Biochemist: The target is the VanZ-like domain-containing protein from Nitrobacter winogradskyi.

Target sequence: MFPGLGMALPRAGCAKDKRAMTIRRGLRAVPFLAFGAASIWWAARAPHGRKPFAIACDFSLDALLLALTKWPHMASMAFLYLLALIATGLQRSVLAATLVFGVGVGWELAQSTVIGHNARIADLLPNAAALTVCVLVTRIGQMLHRRMAGARALNAN

Starting minibinder: PSREERIVIATHLIVAMFALDYIEEELRAEAGEDDDEAEAARRRRARRRARIIPLLIEWALSP

Here is the predicted structure of the unmutated complex.
């Protein structure tokens, strides 16, 4: 006889709780998947036709400095990171950043064959920088909230 | 900016607002916020969204 009353083996709701949590986890991924897919689709549009695959490998100082002025690109990375963080959870912020970096690589690859666009490896630098900052802010936020909760507990009698 | 650009910007801002609110709630839950405080904070964030989102939509659709 398995359920002891207080120890109830996964109580009648335990299996239901696991399924509900899995469904909610799947729903949490929908915004990231939708916007990620839409961004790659948009990058892959070729209204003027396609060209042979080409990626610029210019690593000169001027190219790197120019890449770092692309704040809208970095803002897009941060936006996708927020959605990915919701999908993966706060404990897996590095995974979320990795997924978003992969979307950025996909964007560059999609644009490598599109007339009117230049795919550049140097554009990965601002992506990496923005995502590194995003992960750090997430970890600092977790740390600060834990410290504030601990301080309140110590001050309470 | 054109109307199309304004619509895109407003959409991203609205989605970001919801995402940031969700993440804040998770951070507070991780830190041990009690249920009554969490509910009050959730209502405050919902009221803020109710004030700001119509303004963004009005701006995006303006001529």

All structures and mutation effects here are inferred from computation, not measured.

What does R to A at position 28 of the binder do?

Structural biologist: Predicted binding is about the same, so the starting design stays. The arginine, in the binder's first helix, only grazes target H145. The alanine has no lasting contact, and the binder sits differently.

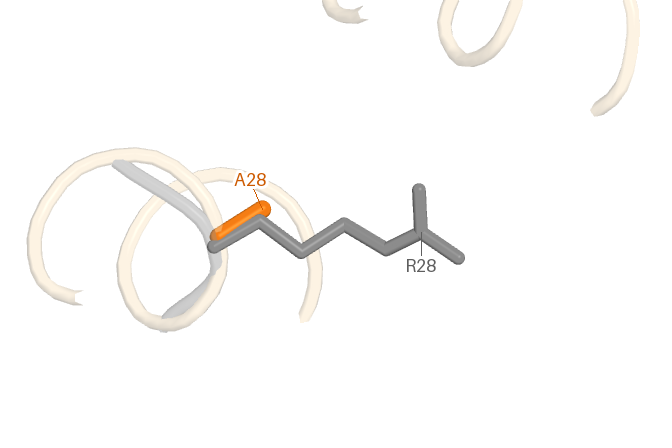
R to A at position 28, with the old side chain gray and the new one orange; target residues, blue in close-ups, are too distant to appear. Throughout, dashed lines are the polar contacts of just the one model drawn; a bond that most other predictions lack is treated as absent in the text.

Biochemist: And V to M at position 15?

Structural biologist: That variant underperforms badly in silico. The valine, also in the first helix, rests against target F35 and F79, while with methionine the binder cannot be placed reliably. A longer, more flexible chain may fit these aromatic rings poorly.

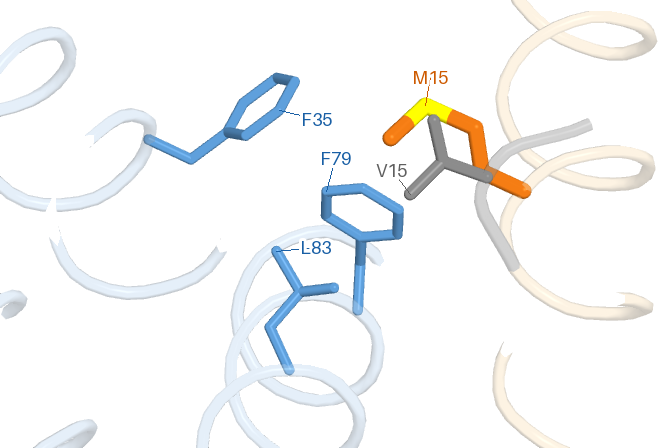
V to M at position 15, with target F35, F79 and L83.

Biochemist: What about A to G at position 31?

Structural biologist: It is expected to hurt greatly. The alanine, late in the first helix, touches target H145, and the glycine variant has no dependable binding mode. Losing the methyl group probably removes that contact and loosens the helix.

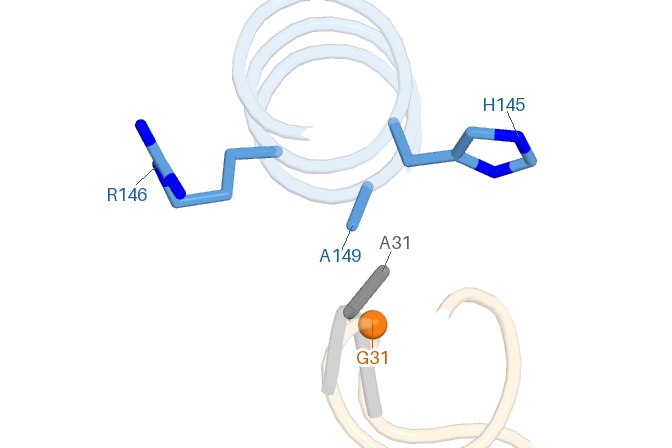
A to G at position 31, with target H145, R146 and A149.

Biochemist: How does V to W at position 15 fare?

Structural biologist: Predicted binding is far weaker. Valine's packing against target F35 and F79 gives way to an uncertain placement. Both methionine and tryptophan are hydrophobic but larger than valine, which suggests that space here is limited.

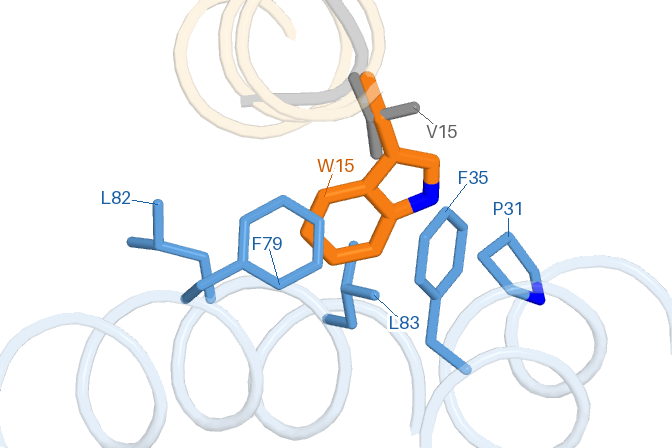
V to W at position 15, with target P31, F35, F79, L82 and L83.

Biochemist: Suppose A to V at position 16 comes with L to F at position 27?

Structural biologist: The pair is computed to be very unfavorable. Along the first helix, binder A16 meets target F79, and binder L27 nestles among target L90, Q142 and H145. No convincing complex emerges afterward. Both mutations add bulk, so crowding is plausible, but neither can be singled out.

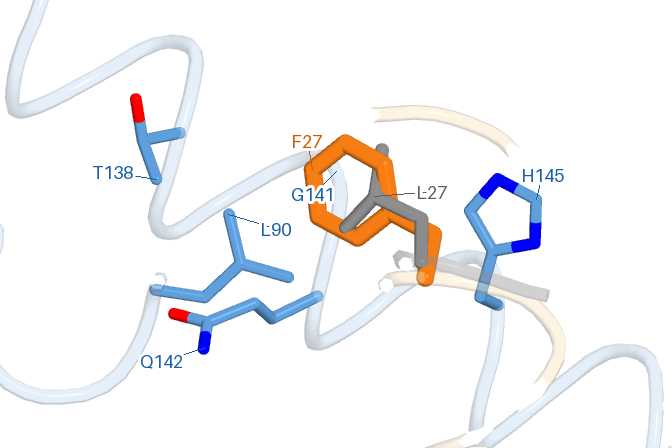
L to F at position 27, with target L90, T138, G141, Q142 and H145.

Biochemist: What happens with E to W at position 26?

Structural biologist: It underperforms by a wide margin in silico. The first-helix glutamate leans on target L90, presumably through its methylene groups. With tryptophan the docking is unresolved, perhaps because the large ring cannot lie the same way.

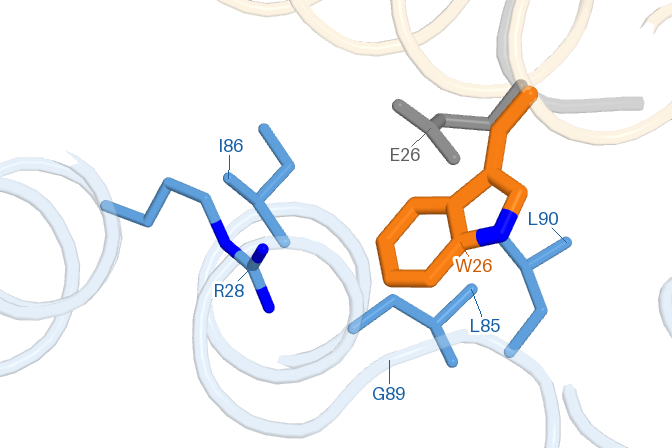
E to W at position 26, with target R28, L85, I86 and L90.

Biochemist: And A to G at position 16, plus E to D at position 26?

Structural biologist: Together they make predicted binding much weaker. The original residues touch target F79 and L90, respectively, and the variant finds no trustworthy position. Both mutations shorten a side chain and tend to destabilize helices, so either could be responsible.

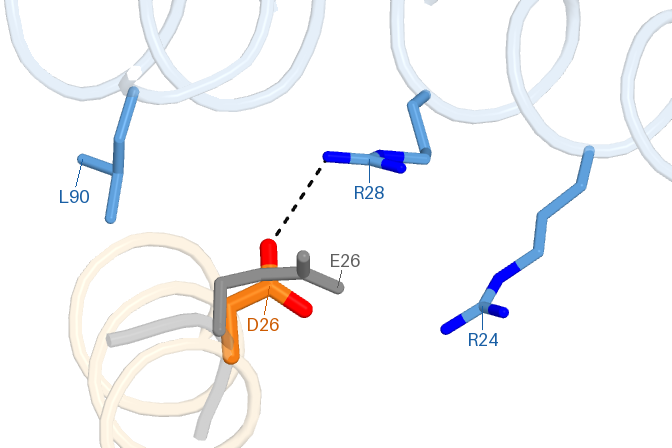
E to D at position 26, with target R24, R28 and L90.

Biochemist: What does L to I at position 27 give?

Structural biologist: A large loss in predicted binding. Leucine contacts target L90, Q142 and H145, whereas its isomer leaves the complex ill defined. Isoleucine branches closer to the backbone, so shape seems to matter here beyond size and hydrophobicity.

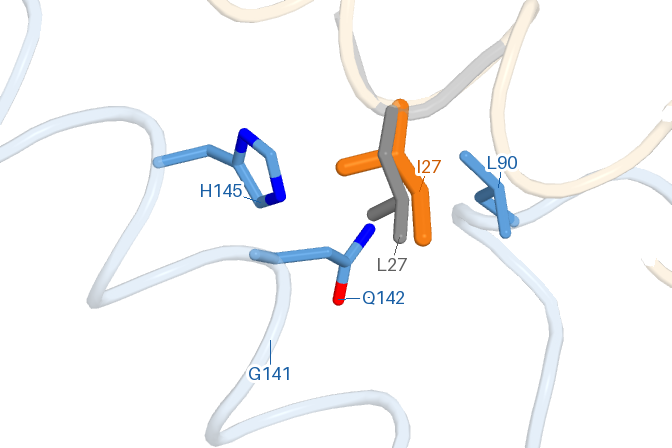
L to I at position 27, with target L90, G141, Q142 and H145.

Biochemist: How about F to Y at position 18 with R to A at position 28?

Structural biologist: This variant outperforms the start in silico and becomes the best design so far, carrying both mutations forward. Neither aromatic residue at position 18, in the first helix, contacts the target consistently, and position 28 just brushes target H145 before and after. Elsewhere, binder E24 gains a hydrogen bond to target H145, and binder A31 gains contact with target R146. Since the alanine alone was neutral, the tyrosine or the combination may act indirectly.

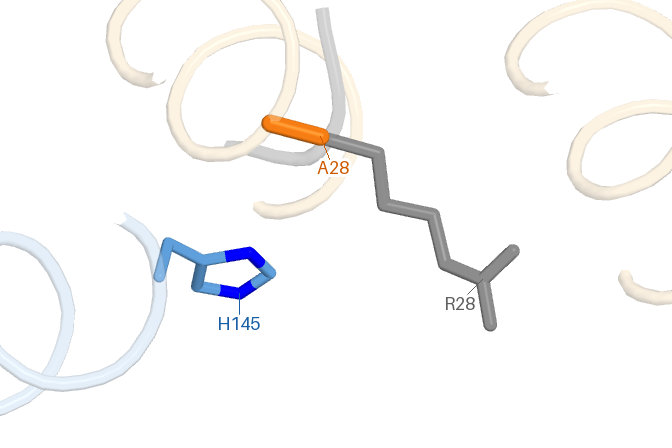
R to A at position 28, with target H145.

Biochemist: On that background, what about E to H at position 30?

Structural biologist: It is computed to be strongly unfavorable. This first-helix glutamate hydrogen-bonds to target Q91 and Q142 and forms a salt bridge with target R146. With histidine, no reliable arrangement appears. That polar patch probably prefers a negative charge.

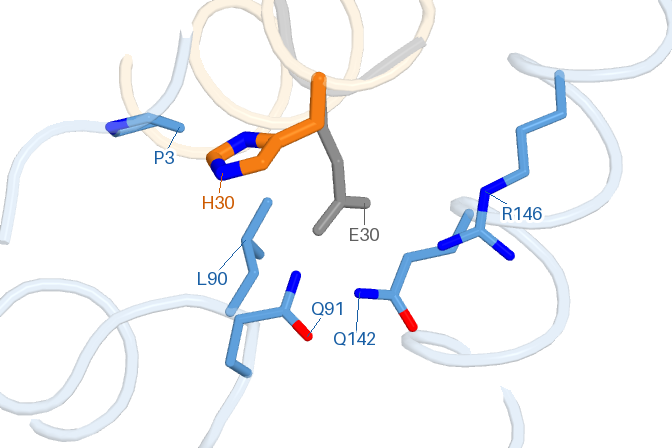
E to H at position 30, with target L90, Q91, Q142 and R146.

Biochemist: And E to P at position 37?

Structural biologist: Predicted binding is stronger, so the proline joins the best design so far. It gives up glutamate's salt bridge to target R152 but still lies against that residue. Meanwhile, in the binder's loop, D35 gains a salt bridge to target R152, and E33 gains packing and a hydrogen bond with target H145. Proline often suits the start of a helix, here the second, and its rigidity may position the preceding loop.

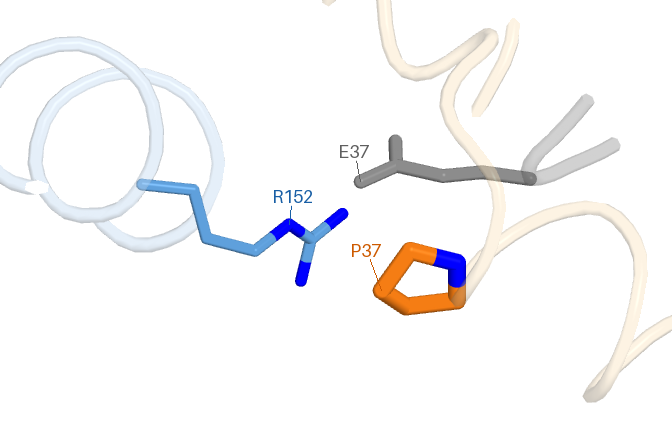
E to P at position 37, with target R152.

Biochemist: What comes of A to I at position 19 with E to K at position 33?

Structural biologist: They are expected to hurt severely. Binder A19, in the first helix, lightly touches target L82, L83 and I86. Binder E33 hydrogen-bonds to the target's H145, contacts its A149 and pairs with its positively charged R152. The variant's placement is uncertain, which could reflect crowding, charge repulsion or both.

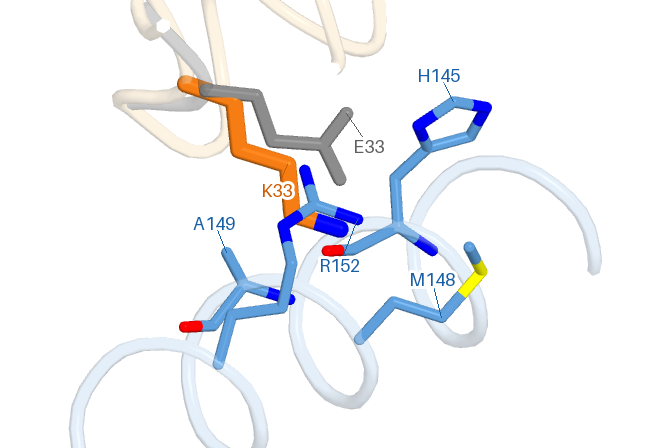
E to K at position 33, with target H145, M148, A149 and R152.

Biochemist: And I to T at position 23, alongside L to I at position 27?

Structural biologist: That combination underperforms heavily in silico. Binder I23, in the first helix, covers target L82, L85 and I86, while binder L27 meets target L90, G141, Q142 and H145. No clear binding mode remains. Polar threonine may suit that greasy patch poorly, but the mutation at 27 was already damaging alone, so threonine's share is unknown.

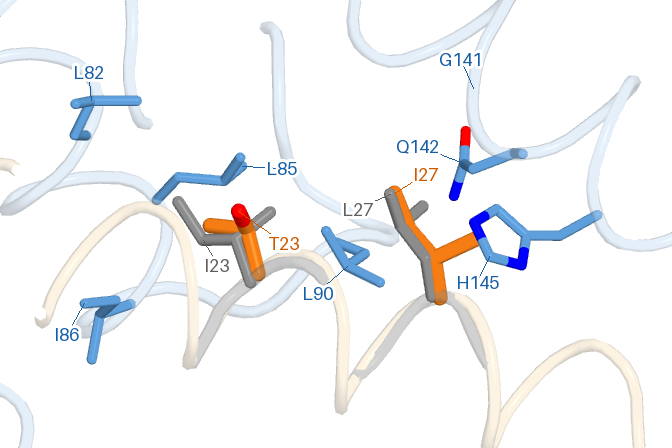
I to T at position 23 and L to I at position 27, with target L82, L85, I86, L90, Q142 and H145.

Biochemist: How does E to K at position 26 compare?

Structural biologist: Predicted binding is weaker. The contact with target L90 disappears, the binder shifts, and lysine finds no steady partner. Reversed charge may contribute, though the glutamate has no salt bridge to the target to lose.

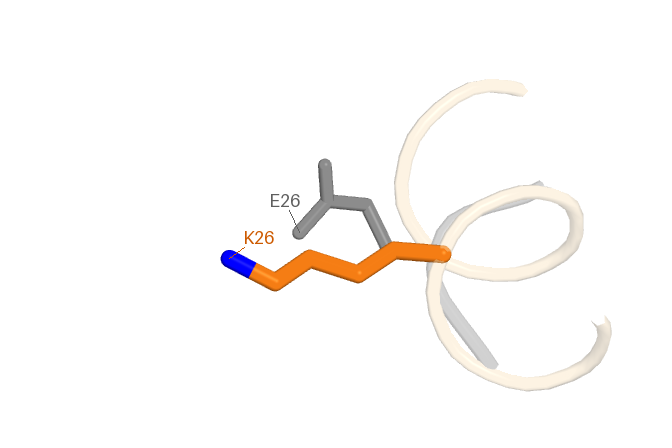
E to K at position 26, with no target residue near enough to show.

Biochemist: And E to F at position 26?

Structural biologist: It is computed to be highly unfavorable. Although phenylalanine is hydrophobic, it does not take over glutamate's contact with target L90, and the binder settles differently. The contacts do not fully explain the preference for glutamate.

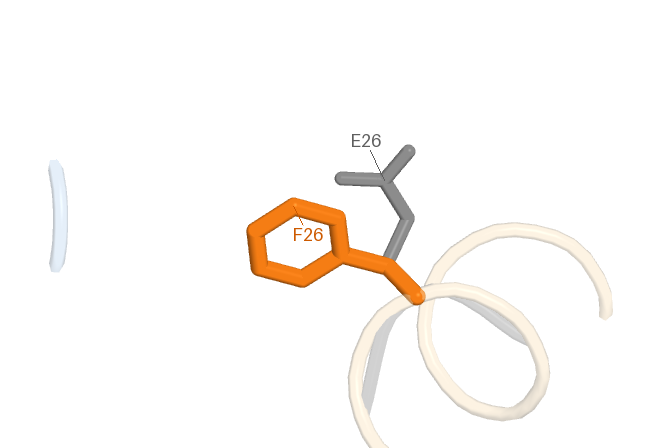
E to F at position 26, with no target residue in drawing range.

Biochemist: What about E to D at position 30?

Structural biologist: Predicted binding is essentially unchanged, and glutamate stays. Aspartate keeps the hydrogen bond to target Q91, loses the contacts with target L90 and Q142, and gains a salt bridge to target R146. Set beside histidine, this suggests that charge matters more than length.

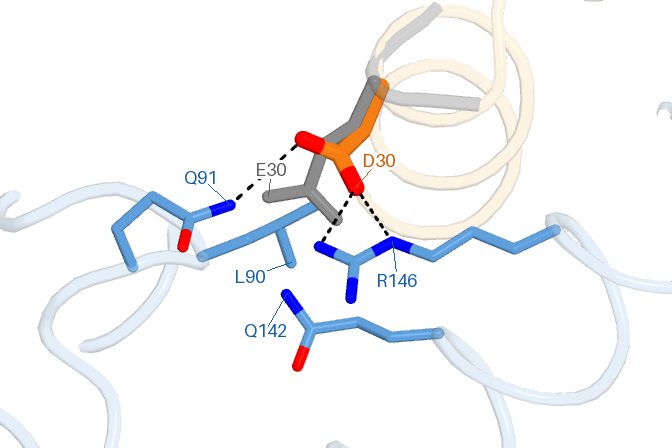
E to D at position 30, with target L90, Q91, Q142 and R146.

Biochemist: What if L to T at position 27 accompanies E to H at position 30?

Structural biologist: The variant greatly underperforms in silico. The binder is repositioned, and neither new residue holds on to the target, so their contacts around target L90, Q91, Q142 and H145 are lost. Histidine alone was already very unfavorable, leaving threonine's contribution unclear.

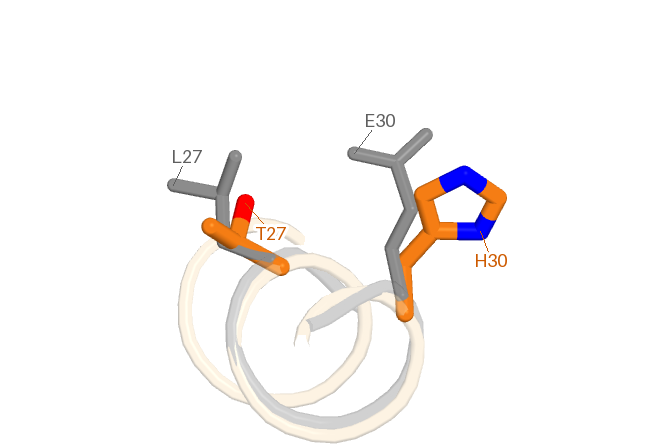
L to T at position 27 and E to H at position 30, with no target residue close enough to draw.

Biochemist: And A to N at position 31?

Structural biologist: That mutation is expected to hurt a great deal. Alanine tucks against target H145 and R146, while asparagine yields no credible complex. Like glycine, it favors helices less than alanine does, and it may also be too large here.

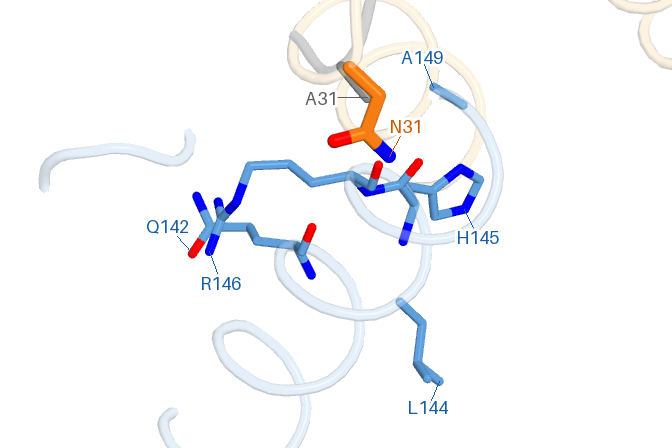
A to N at position 31, with target Q142, H145, R146 and A149.

Biochemist: Which design is best overall?

Structural biologist: The one combining F to Y at position 18, R to A at position 28 and E to P at position 37. Its predicted binding is far stronger than the starting design's, and its interface is modelled with confidence.

Its sequence: PSREERIVIATHLIVAMYALDYIEEELAAEAGEDDDPAEAARRRRARRRARIIPLLIEWALSP

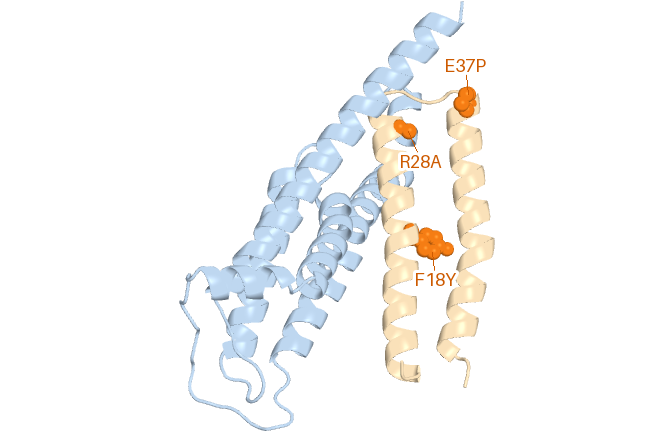
The whole final complex, with the target pale blue, the binder pale orange and the side chains that differ from the start as orange spheres.

Biochemist: So what does this target want from a binder?

Structural biologist: The predictions favor a helix with a closely fitted, largely hydrophobic face. Binder H12, V15 and A16 meet the target's F35 and F79 patch, while binder L20, Y22 and I23 cover its L82, L85 and I86 patch. Compact valine is preferred at binder position 15, glutamate at 26, leucine at 27 and alanine at 31.

Farther along, they favor acidic side chains: glutamate or aspartate at binder position 30 near target Q91, binder E24 and E33 at target H145, and binder E33 and D35 at target R152, with proline at 37 following the loop. They argue against extra bulk at 15, aromatic residues or lysine at 26, branching near the backbone at 27, histidine at 30, and glycine or asparagine at 31.